Client: The target is a bacterial Hpt domain-containing protein: MLNDQQGTQIMAPIFSDFLDEPGMPKIINMFLDEIPKRIAALELFFNEDNKDEFCKMIHQLKGAGGGYGFPMITRMASGIEKKFRVPKKEWKHEVQKNLEDFISTLHRIHAGKDISEDT

The starting nanobody is: QVQLQESGGGVVGPGGSLRLACAFSGRTSDIHVLAWFRQTPGEERDFVAAILLSDGRTSYGDFVEGRFTITRDNAKNTVNLQMNFLKPEDTADYYCAAFSFFDDDDRPRYWGQGTQVTVSS

Computed backbone of the complex, before any changes:
């Protein structure tokens, strides 16, 4: 487990760039509702040394970031993808810090869902 | 690289039904959400329905009130909008939209040309 991390620090929520567009809040919430499952999947694939499924999930998240108004998702996922060029035995060490930062960012994005639903 | 084509619009009386279809093709693995929007002249575009292609979850605009159902047909690469109990206020141009995984300024979203639904007495 990526488990001794400082994920409990209070971090400001991150909001989508597209919240003012008609209909986009509901569509963005569909994406945000997936976030906890995607975090759990990333952690599972990482812990089980399942690089292939990990890479697929990173690729999907990379594509989703811009479409839902979270360009930092795309940027961070791209950074992780660049580290997949290392030999298979070394991939977990190469991505671990980036993954920790990415998961922290995903939590901040999910936290924005609860606040934006009040309006 | 995603193409959307709507069909099924037309004229119907109040209380009637119509079924819209949106055929999508091209790089379909890049599509995350398919949605229907509607617009009347001089008004902002309204959200009608969306379906998440990964797991089939749906969302609807508040005005739908259970009257419309969005579904997908994986074999035909279509997304359908079944519209029941139609009201005159449902008269609008209906647009299919695709939300892709791509963060390209030119390609984050794809829109169809629209299909007119007219509900008249």
């Amino acid at each position: 487990m990526l488990n001794d991390q400082q994920g409990t620090q209070i971090m400001a929520p991150i909001f989508s760039d597209f919240l003012d567009e008609p209909g986009m809040p509901k569509i963005i919430n569909m994406f945000l509702d997936e976030i906890p499952k995607r975090i759990a999947a990333l952690e599972l694939f990482f812990n089980e040394d399942n690089k292939d499924e990990f890479c697929k999930m990173i690729h999907q998240l990379k594509g989703a970031g811009g479409g839902y108004g979270f360009p930092m998702i795309t940027r961070m996922a791209s950074g992780i993808e660049k580290k997949f060029r290392v030999p298979k035995k070394e991939w977990k060490h190469e991505v671990q810090k980036n993954l920790e930062d990415f998961i922290s960012t995903l939590h901040r994005i999910h936290a924005g869902k609860d606040i934006s639903e009040d309006t | 690289q995603v193409q959307l084509q709507e069909s099924g619009g037309g004229v119907v009386g109040p209380g009637g039904s119509l079924r819209l279809a949106c055929a999508f093709s091209g790089r379909t693995s890049d599509i995350h959400v398919l949605a229907w929007f509607r617009q009347t002249p001089g008004e902002e575009r309204d959200f009608v329905a969306a379906i998440l292609l990964s797991d089939g979850r749906t969302s609807y605009g508040d005005f739908v009130e259970g009257r419309f159902t969005i579904t997908r047909d994986n074999a035909k690469n279509t997304v359908n909008l079944q519209m029941n109990f139609l009201k005159p206020e449902d008269t609008a141009d209906y647009y299919c939209a695709a939300f892709s995984f791509f963060d390209d300024d030119d390609r984050p979203r794809y829109w169809g040309q629209g299909t007119q639904v007219t509900v008249s007495s």

Consultant: All structures and outcomes here come from a prediction model, and real binding may differ.

Client: Numbering each chain sequentially, what does S54R+F99Y do?

Consultant: Binder Ser54 in CDR2 hydrogen-bonds to target Glu34, and Phe99 in CDR3 rests against target Met24 and Ile27. The candidate is predicted to bind far worse, with no reliable pose. A hydroxyl may be unwelcome in that greasy patch, but either edit could be responsible.

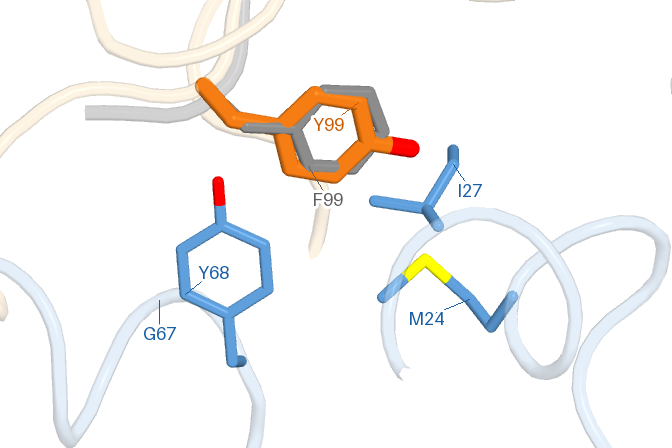
F99Y near target Met24, Ile27 and Tyr68, with the old side chain gray, the new one orange and target residues blue. Here and below, any dashes link polar atoms that lie close in one sampled model; some don't hold up in repeat predictions, and the text doesn't count them.

Client: How about L52F+D103E+R109S?

Consultant: In CDR2, Leu52 lies against target Glu34. In CDR3, Asp103 meets target Gly66, while Arg109 pairs with target Glu21 and touches Met24. This one underperforms badly in silico and cannot be placed with confidence. Serine cannot replace arginine's salt bridge, which may contribute.

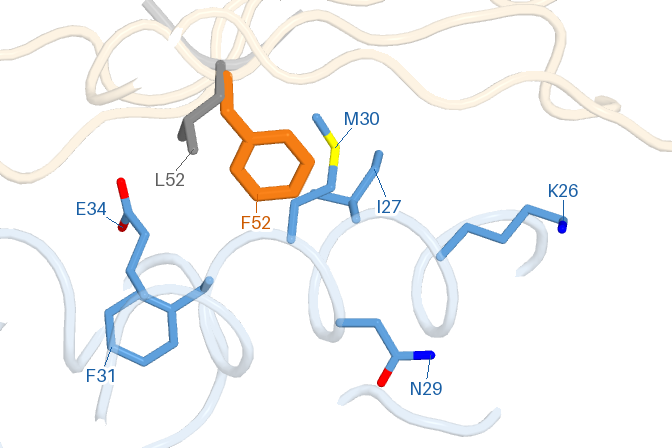
L52F laid onto the parent's pose, near target Met30, Phe31 and Glu34.

Client: And R57D+F99T?

Consultant: Arg57 in CDR2 forms a salt bridge with target Asp33, and Phe99 covers target Met24 and Ile27. The candidate is far inferior by the score, and its pose is uncertain. Aspartate would face a like charge, while threonine offers much less hydrophobic surface.

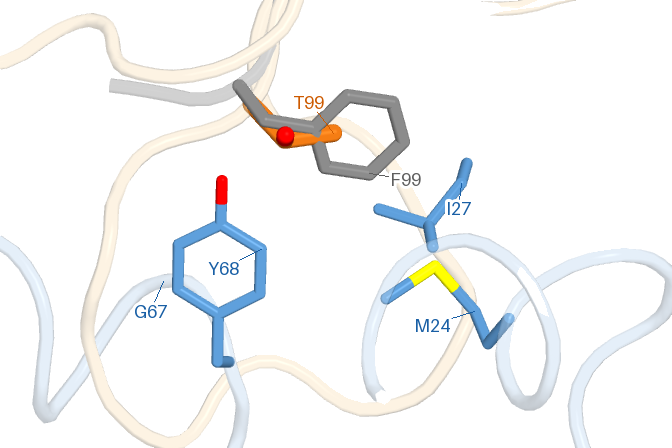
F99T laid onto the parent's pose, near target Met24 and Ile27.

Client: What happens with S100L+F101L?

Consultant: In CDR3, Ser100 grazes target Gly63, while Phe101 contacts target Ala64 and shares a backbone hydrogen bond with it. The pair is predicted to bind much more tightly and becomes the parent sequence. Leu101 sits against target Gln60 and Ala64, Leu100 makes no lasting contact, and binder His32 gains packing against target Glu34. The smaller leucine may fit this helix better, though neither edit is tested alone.

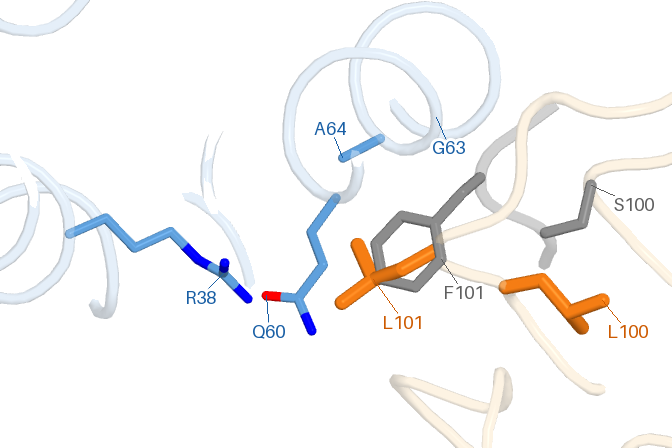
S100L+F101L beside target Gln60, Gly63 and Ala64.

Client: What about H32N+V33W, in CDR1?

Consultant: His32 touches target Phe31 and both contacts and hydrogen-bonds to Glu34 and Tyr68. Val33 brushes target Ile27, Met30 and Tyr68. Predicted binding is far worse, and no dependable pose emerges. Asparagine may fail to reproduce histidine's combination of ring packing and hydrogen bonds, or tryptophan may crowd the site.

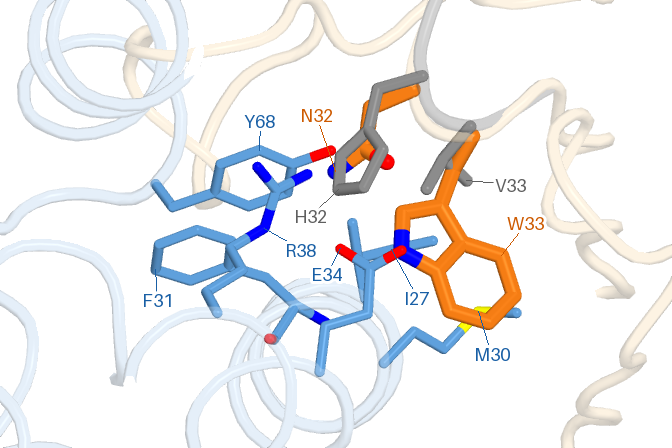
H32N+V33W laid onto the parent's pose, near target Met30, Phe31, Glu34 and Tyr68.

Client: How does I51L+R109L fare?

Consultant: Ile51 in CDR2 only skims target Met30, whereas Arg109 lies against target Phe18 and Met24 and pairs with Glu21. By the score, the candidate is far inferior. Leu51 keeps the faint contact, but Leu109 has no stable partner. Losing arginine's reach and charge is the likelier cause.

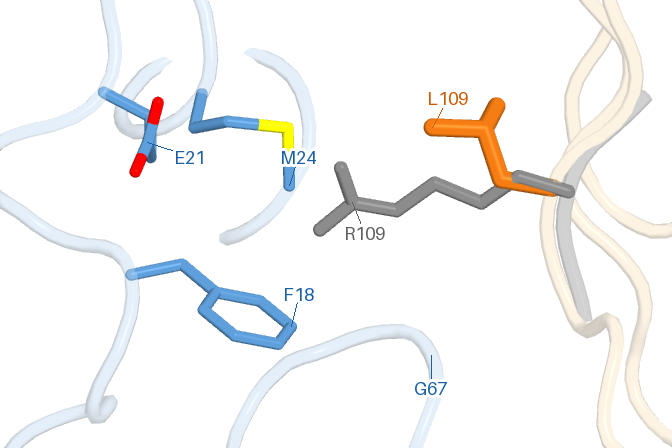
R109L near target Phe18, Glu21 and Met24.

Client: Take S59Q+F99L.

Consultant: Binder Ser59 in CDR2 lightly touches target Lys26 and Met30, and Phe99 rests on target Met24 and Ile27. The candidate is predicted to bind much more weakly. Gln59 settles against Met30, but Leu99 contacts target Tyr68 in place of the original pair, and binder Pro108 loses its packing on target Gly67. Leucine probably cannot cover what the ring does.

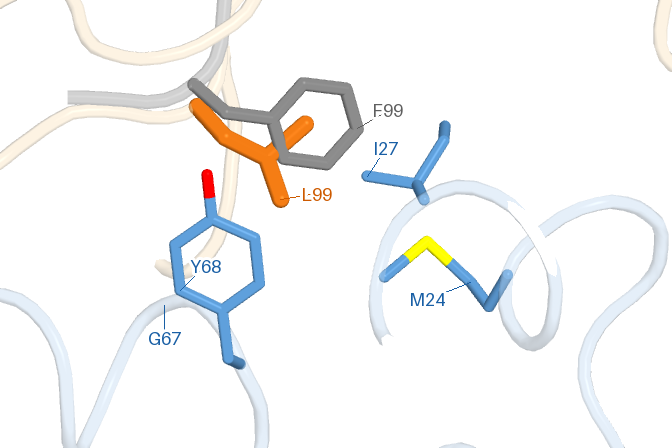
F99L among target Met24, Ile27, Gly67 and Tyr68.

Client: What does S54R+R57I do?

Consultant: Ser54 hydrogen-bonds to target Glu34, and Arg57 pairs with target Asp33. In silico, this underperforms the parent sequence. Arg54 ends up near target Arg38, and Ile57 just grazes target Met30. Binder Asp55 also approaches Glu34, and Arg109 loses its packing on target Met24. Trading two favorable polar contacts for two like-charge encounters plausibly explains it.

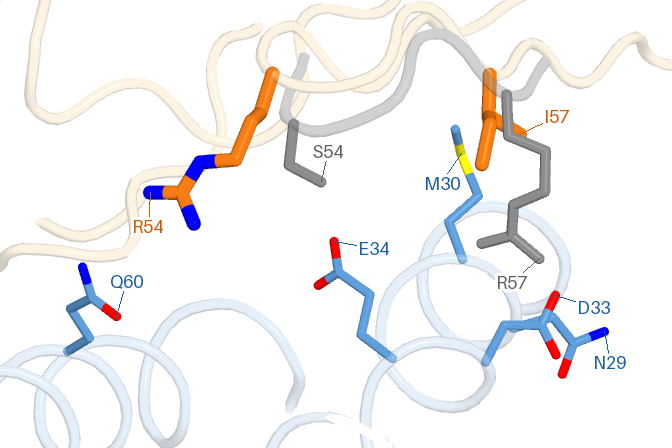
S54R+R57I near target Met30, Asp33 and Glu34.

Client: And V33A+S59G?

Consultant: Both binder residues make only glancing contacts, Val33 with target Ile27, Met30 and Tyr68, and Ser59 with target Lys26 and Met30. The candidate is predicted to bind far worse. Ala33 no longer reaches Met30, while Gly59 still skims it. Binder Ala50 gains target Ile27, but Leu101 loses target Gln60. These modest shifts hardly explain so large a drop.

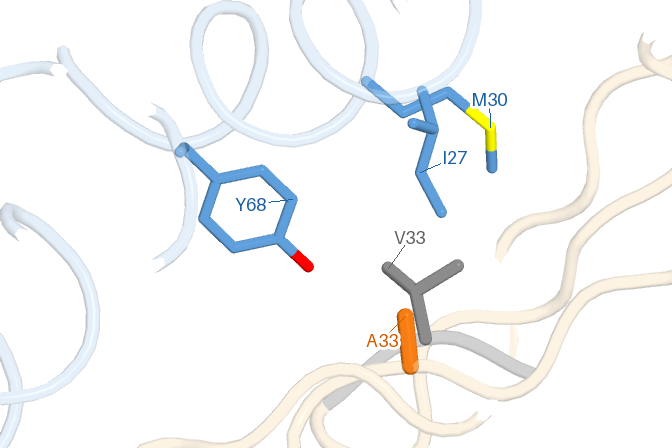
V33A near target Ile27, Met30 and Tyr68.

Client: How about F99I+R109F?

Consultant: Phe99 and Arg109 share target Met24, with Phe99 also on Ile27 and Arg109 on Phe18 and Glu21. The pair underperforms by a wide margin in silico. Ile99 shifts to target Gly67 and Tyr68, Phe109 keeps only Met24, and binder Leu101 loses target Ala64. As with leucine, an aliphatic residue at 99 leaves the original patch, and losing the salt bridge probably adds to the cost.

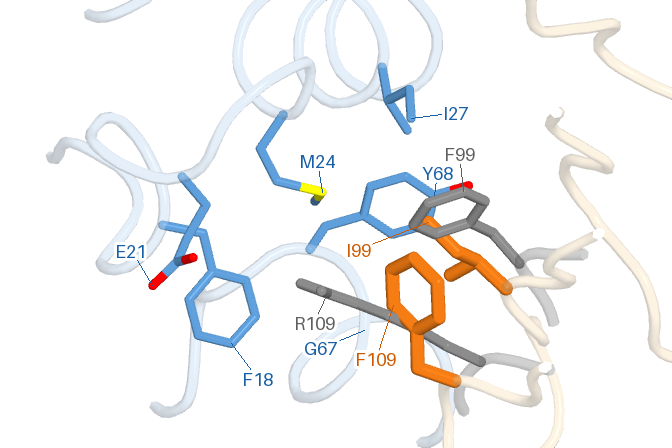
F99I+R109F near target Glu21, Met24, Ile27 and Tyr68.

Client: What of D55W+R109F?

Consultant: Asp55 in CDR2 has no consistent target contact, while Arg109 engages target Phe18, Glu21 and Met24. Binding is predicted to be far weaker, with no trustworthy pose. Phenylalanine cannot pair with Glu21, though the added tryptophan may also matter.

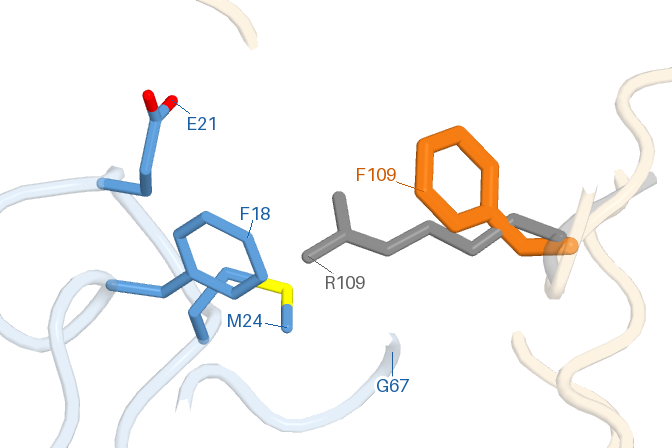
R109F near target Phe18, Glu21 and Met24.

Client: What about R57S+D103G+R109F?

Consultant: Arg57 pairs with target Asp33, and Arg109 with target Glu21. Asp103 now hydrogen-bonds to target His59 and forms a salt bridge with Lys62, although it lies near Glu81. This candidate is far inferior by the score. Ser57 and Gly103 merely brush target Met30 and Gly63 respectively, Phe109 holds only target Met24, and binder Leu101 loses target Ala64. Removing these salt bridges together is probably too costly.

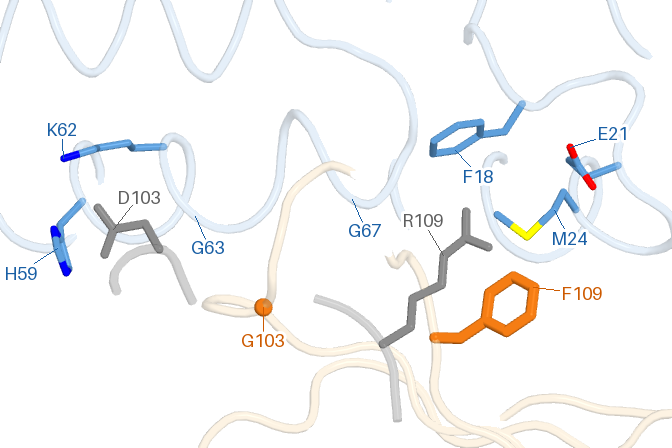
D103G+R109F near target Glu21, Met24, His59 and Lys62.

Client: How does L52R+L100T do?

Consultant: Leu52 rests against target Glu34, and Leu100 has no lasting contact. The candidate is predicted to bind better and becomes the parent sequence. Arg52 forms a salt bridge with Glu34, hydrogen-bonds to the backbone of target Met30 and lies along both residues. Thr100 skims target Gly63 and Ala64, and binder Ser54 gives up its bond to Glu34. Arginine is the likelier contributor, since its long stem preserves packing while its tip complements the acid.

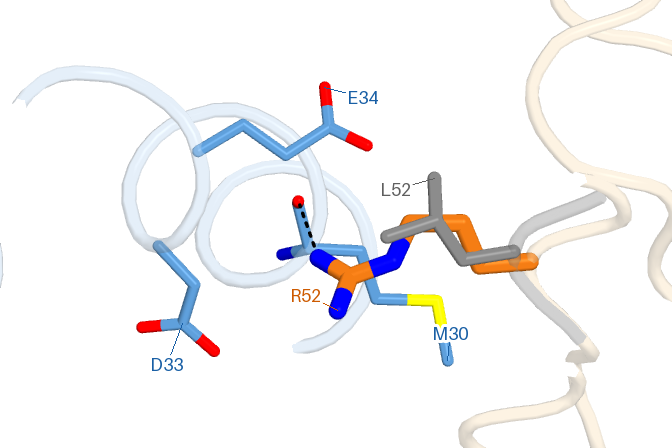
L52R beside target Met30, Asp33 and Glu34.

Client: And V33M+S54W?

Consultant: Val33 now sits against target Met30, while Ser54 only grazes target Glu34. The prediction is for weaker binding. Met33 reaches target Met30, Phe31 and Tyr68, and Trp54 hydrogen-bonds to Glu34. However, binder His32 loses its packing on Phe31 and Glu34. Binder Phe37 trades target Ile27 for Gly23, and Ser59 gains Met30. The larger side chains may win their contacts at His32's expense.

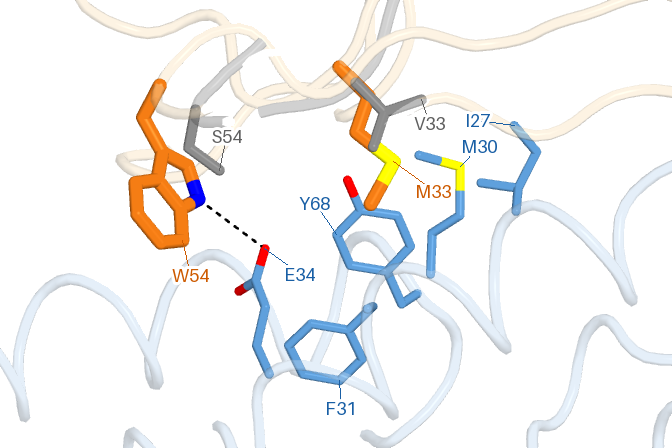
V33M+S54W near target Met30, Phe31, Glu34 and Tyr68.

Client: What happens with T100W+L101W?

Consultant: Thr100 brushes target Gly63 and Ala64, and Leu101 contacts target Gln60. The candidate underperforms heavily in silico. Trp100 hardly reaches Ala64, whereas Trp101 spreads over target Phe31, Glu34, Arg38, Gln60 and Ala64, with a backbone hydrogen bond to Ala64. Binder Arg52 loses its packing on target Met30. The richer contacts do not explain the result, though two bulky rings might strain the loop.

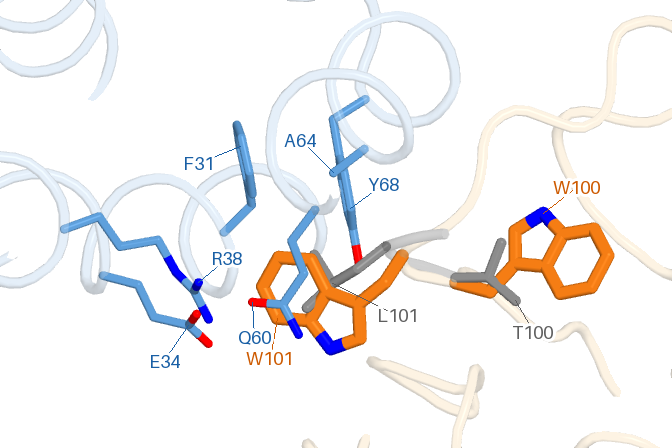
T100W+L101W near target Phe31, Glu34, Arg38, Gln60 and Ala64.

Client: Consider R57Q+T58L+P108G.

Consultant: In CDR2, Arg57 pairs with target Asp33, and Thr58 skims target Met30. Pro108 in CDR3 lies on target Gly66 and Gly67. The candidate is superior by the score and becomes the parent sequence. Gln57 and Leu58 just graze Met30, and Gly108 only brushes the two glycines. Binder Ser54 regains its bond to target Glu34, and Phe37 picks up target Gly23. Against that, Asp55 nears Glu34, His32 loses packing on it, and Arg109 slips off target Met24. Glycine might let the loop relax, but the contacts offer no clear explanation. The Asp33 salt bridge appears dispensable here.

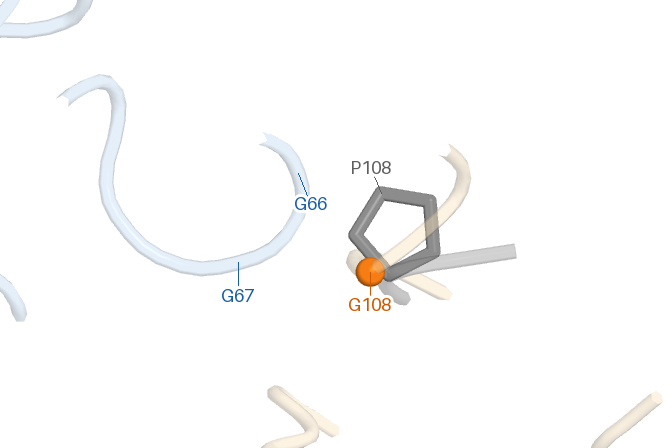
P108G beside target Gly66 and Gly67.

Client: How about V33L+R52K?

Consultant: Val33 touches target Met30, and Arg52 holds both the Met30 backbone and target Glu34. This pair is predicted to bind worse. Lys52 reproduces arginine's contacts, and Leu33 adds target Ile27. Binder Gln57 gains Met30 and a bond to target Asp33, His32 regains Glu34 packing, and Asp55 moves away from that acid. Yet Ser54 loses its Glu34 bond, and Arg109 leaves target Gly67. With such mixed changes, the cause is unclear.

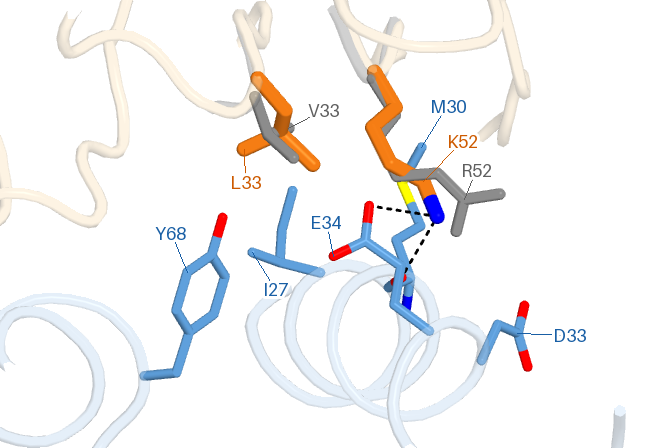
V33L+R52K near target Ile27, Met30 and Glu34.

Client: What does A50V+R52H do?

Consultant: Ala50 in CDR2 lies against target Met30, and Arg52 bridges Met30 and Glu34. The candidate is predicted to bind far more weakly, and its placement is unreliable. Histidine is shorter than arginine and mostly uncharged, so it probably cannot keep that bridge, while valine may crowd Met30.

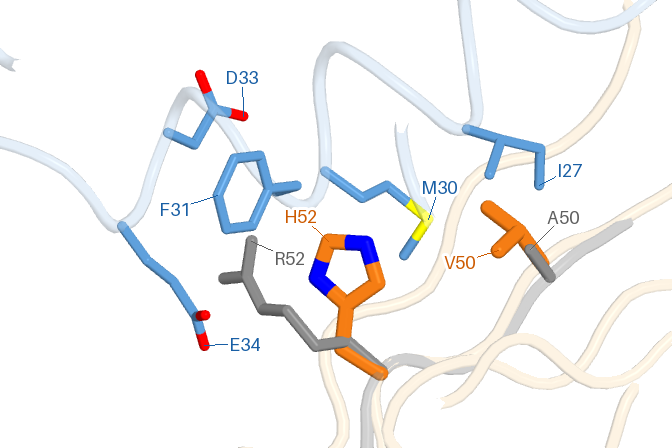
A50V+R52H laid onto the parent's pose, near target Met30 and Glu34.

Client: And Q57E+S59N?

Consultant: Gln57 skims target Met30, and Ser59 rests against it. The candidate is about level by the score, so the parent sequence stays. Glu57 and Asn59 make the same contacts as before, suggesting that both positions tolerate modest polar swaps.

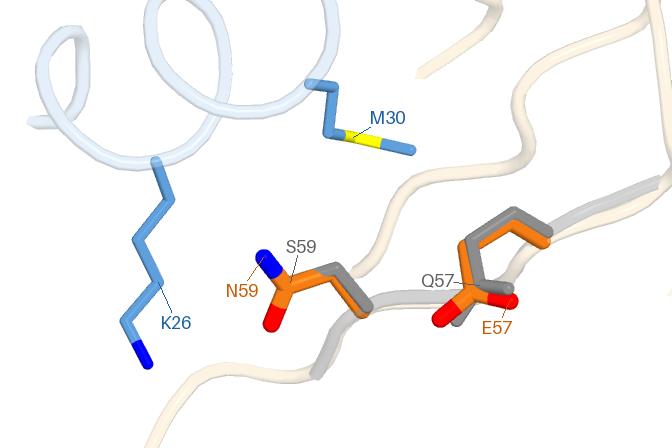
Q57E+S59N near target Lys26 and Met30.

Client: Which design comes out best overall?

Consultant: The one carrying L52R+R57Q+T58L+S100T+F101L+P108G has a confidently modelled interface and is predicted to bind far better than the start: QVQLQESGGGVVGPGGSLRLACAFSGRTSDIHVLAWFRQTPGEERDFVAAIRLSDGQLSYGDFVEGRFTITRDNAKNTVNLQMNFLKPEDTADYYCAAFTLFDDDDRGRYWGQGTQVTVSS

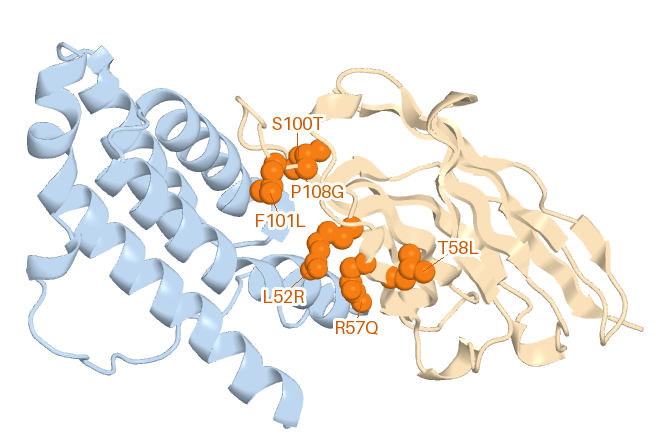
The final complex, with the target pale blue, the binder pale orange and side chains that differ from the start as orange spheres.

Client: What does this target want from a binder?

Consultant: The predictions favor hydrophobic cover for target Met24, Ile27, Met30, Phe31 and Tyr68, with charged or polar partners around the edges. Binder Phe99 covers Met24, Ile27 and Tyr68, while compact Val33 and Ala50 meet Met30. Leu101 settles against Phe31, Tyr68 and Gly63, and Phe102 against target His59 and Gln60. The framework contributes too, with Phe37 and Phe47 on target Gly23 and Ile27, and Asp62 pairing with target Lys26.

For the target's acids, the predictions favor arginine at binder 52 for Glu34 and at 109 for Glu21. His32 hydrogen-bonds to Glu34 and Tyr68, and Ser54 also bonds to Glu34. Positions 57 and 59 appear more forgiving.

They disfavor replacing Phe99, Arg109 or Val33, putting large residues at 54, and placing tryptophans at both 100 and 101. Since every candidate combines edits, these preferences remain inferences, and extra contacts alone do not ensure better predicted binding.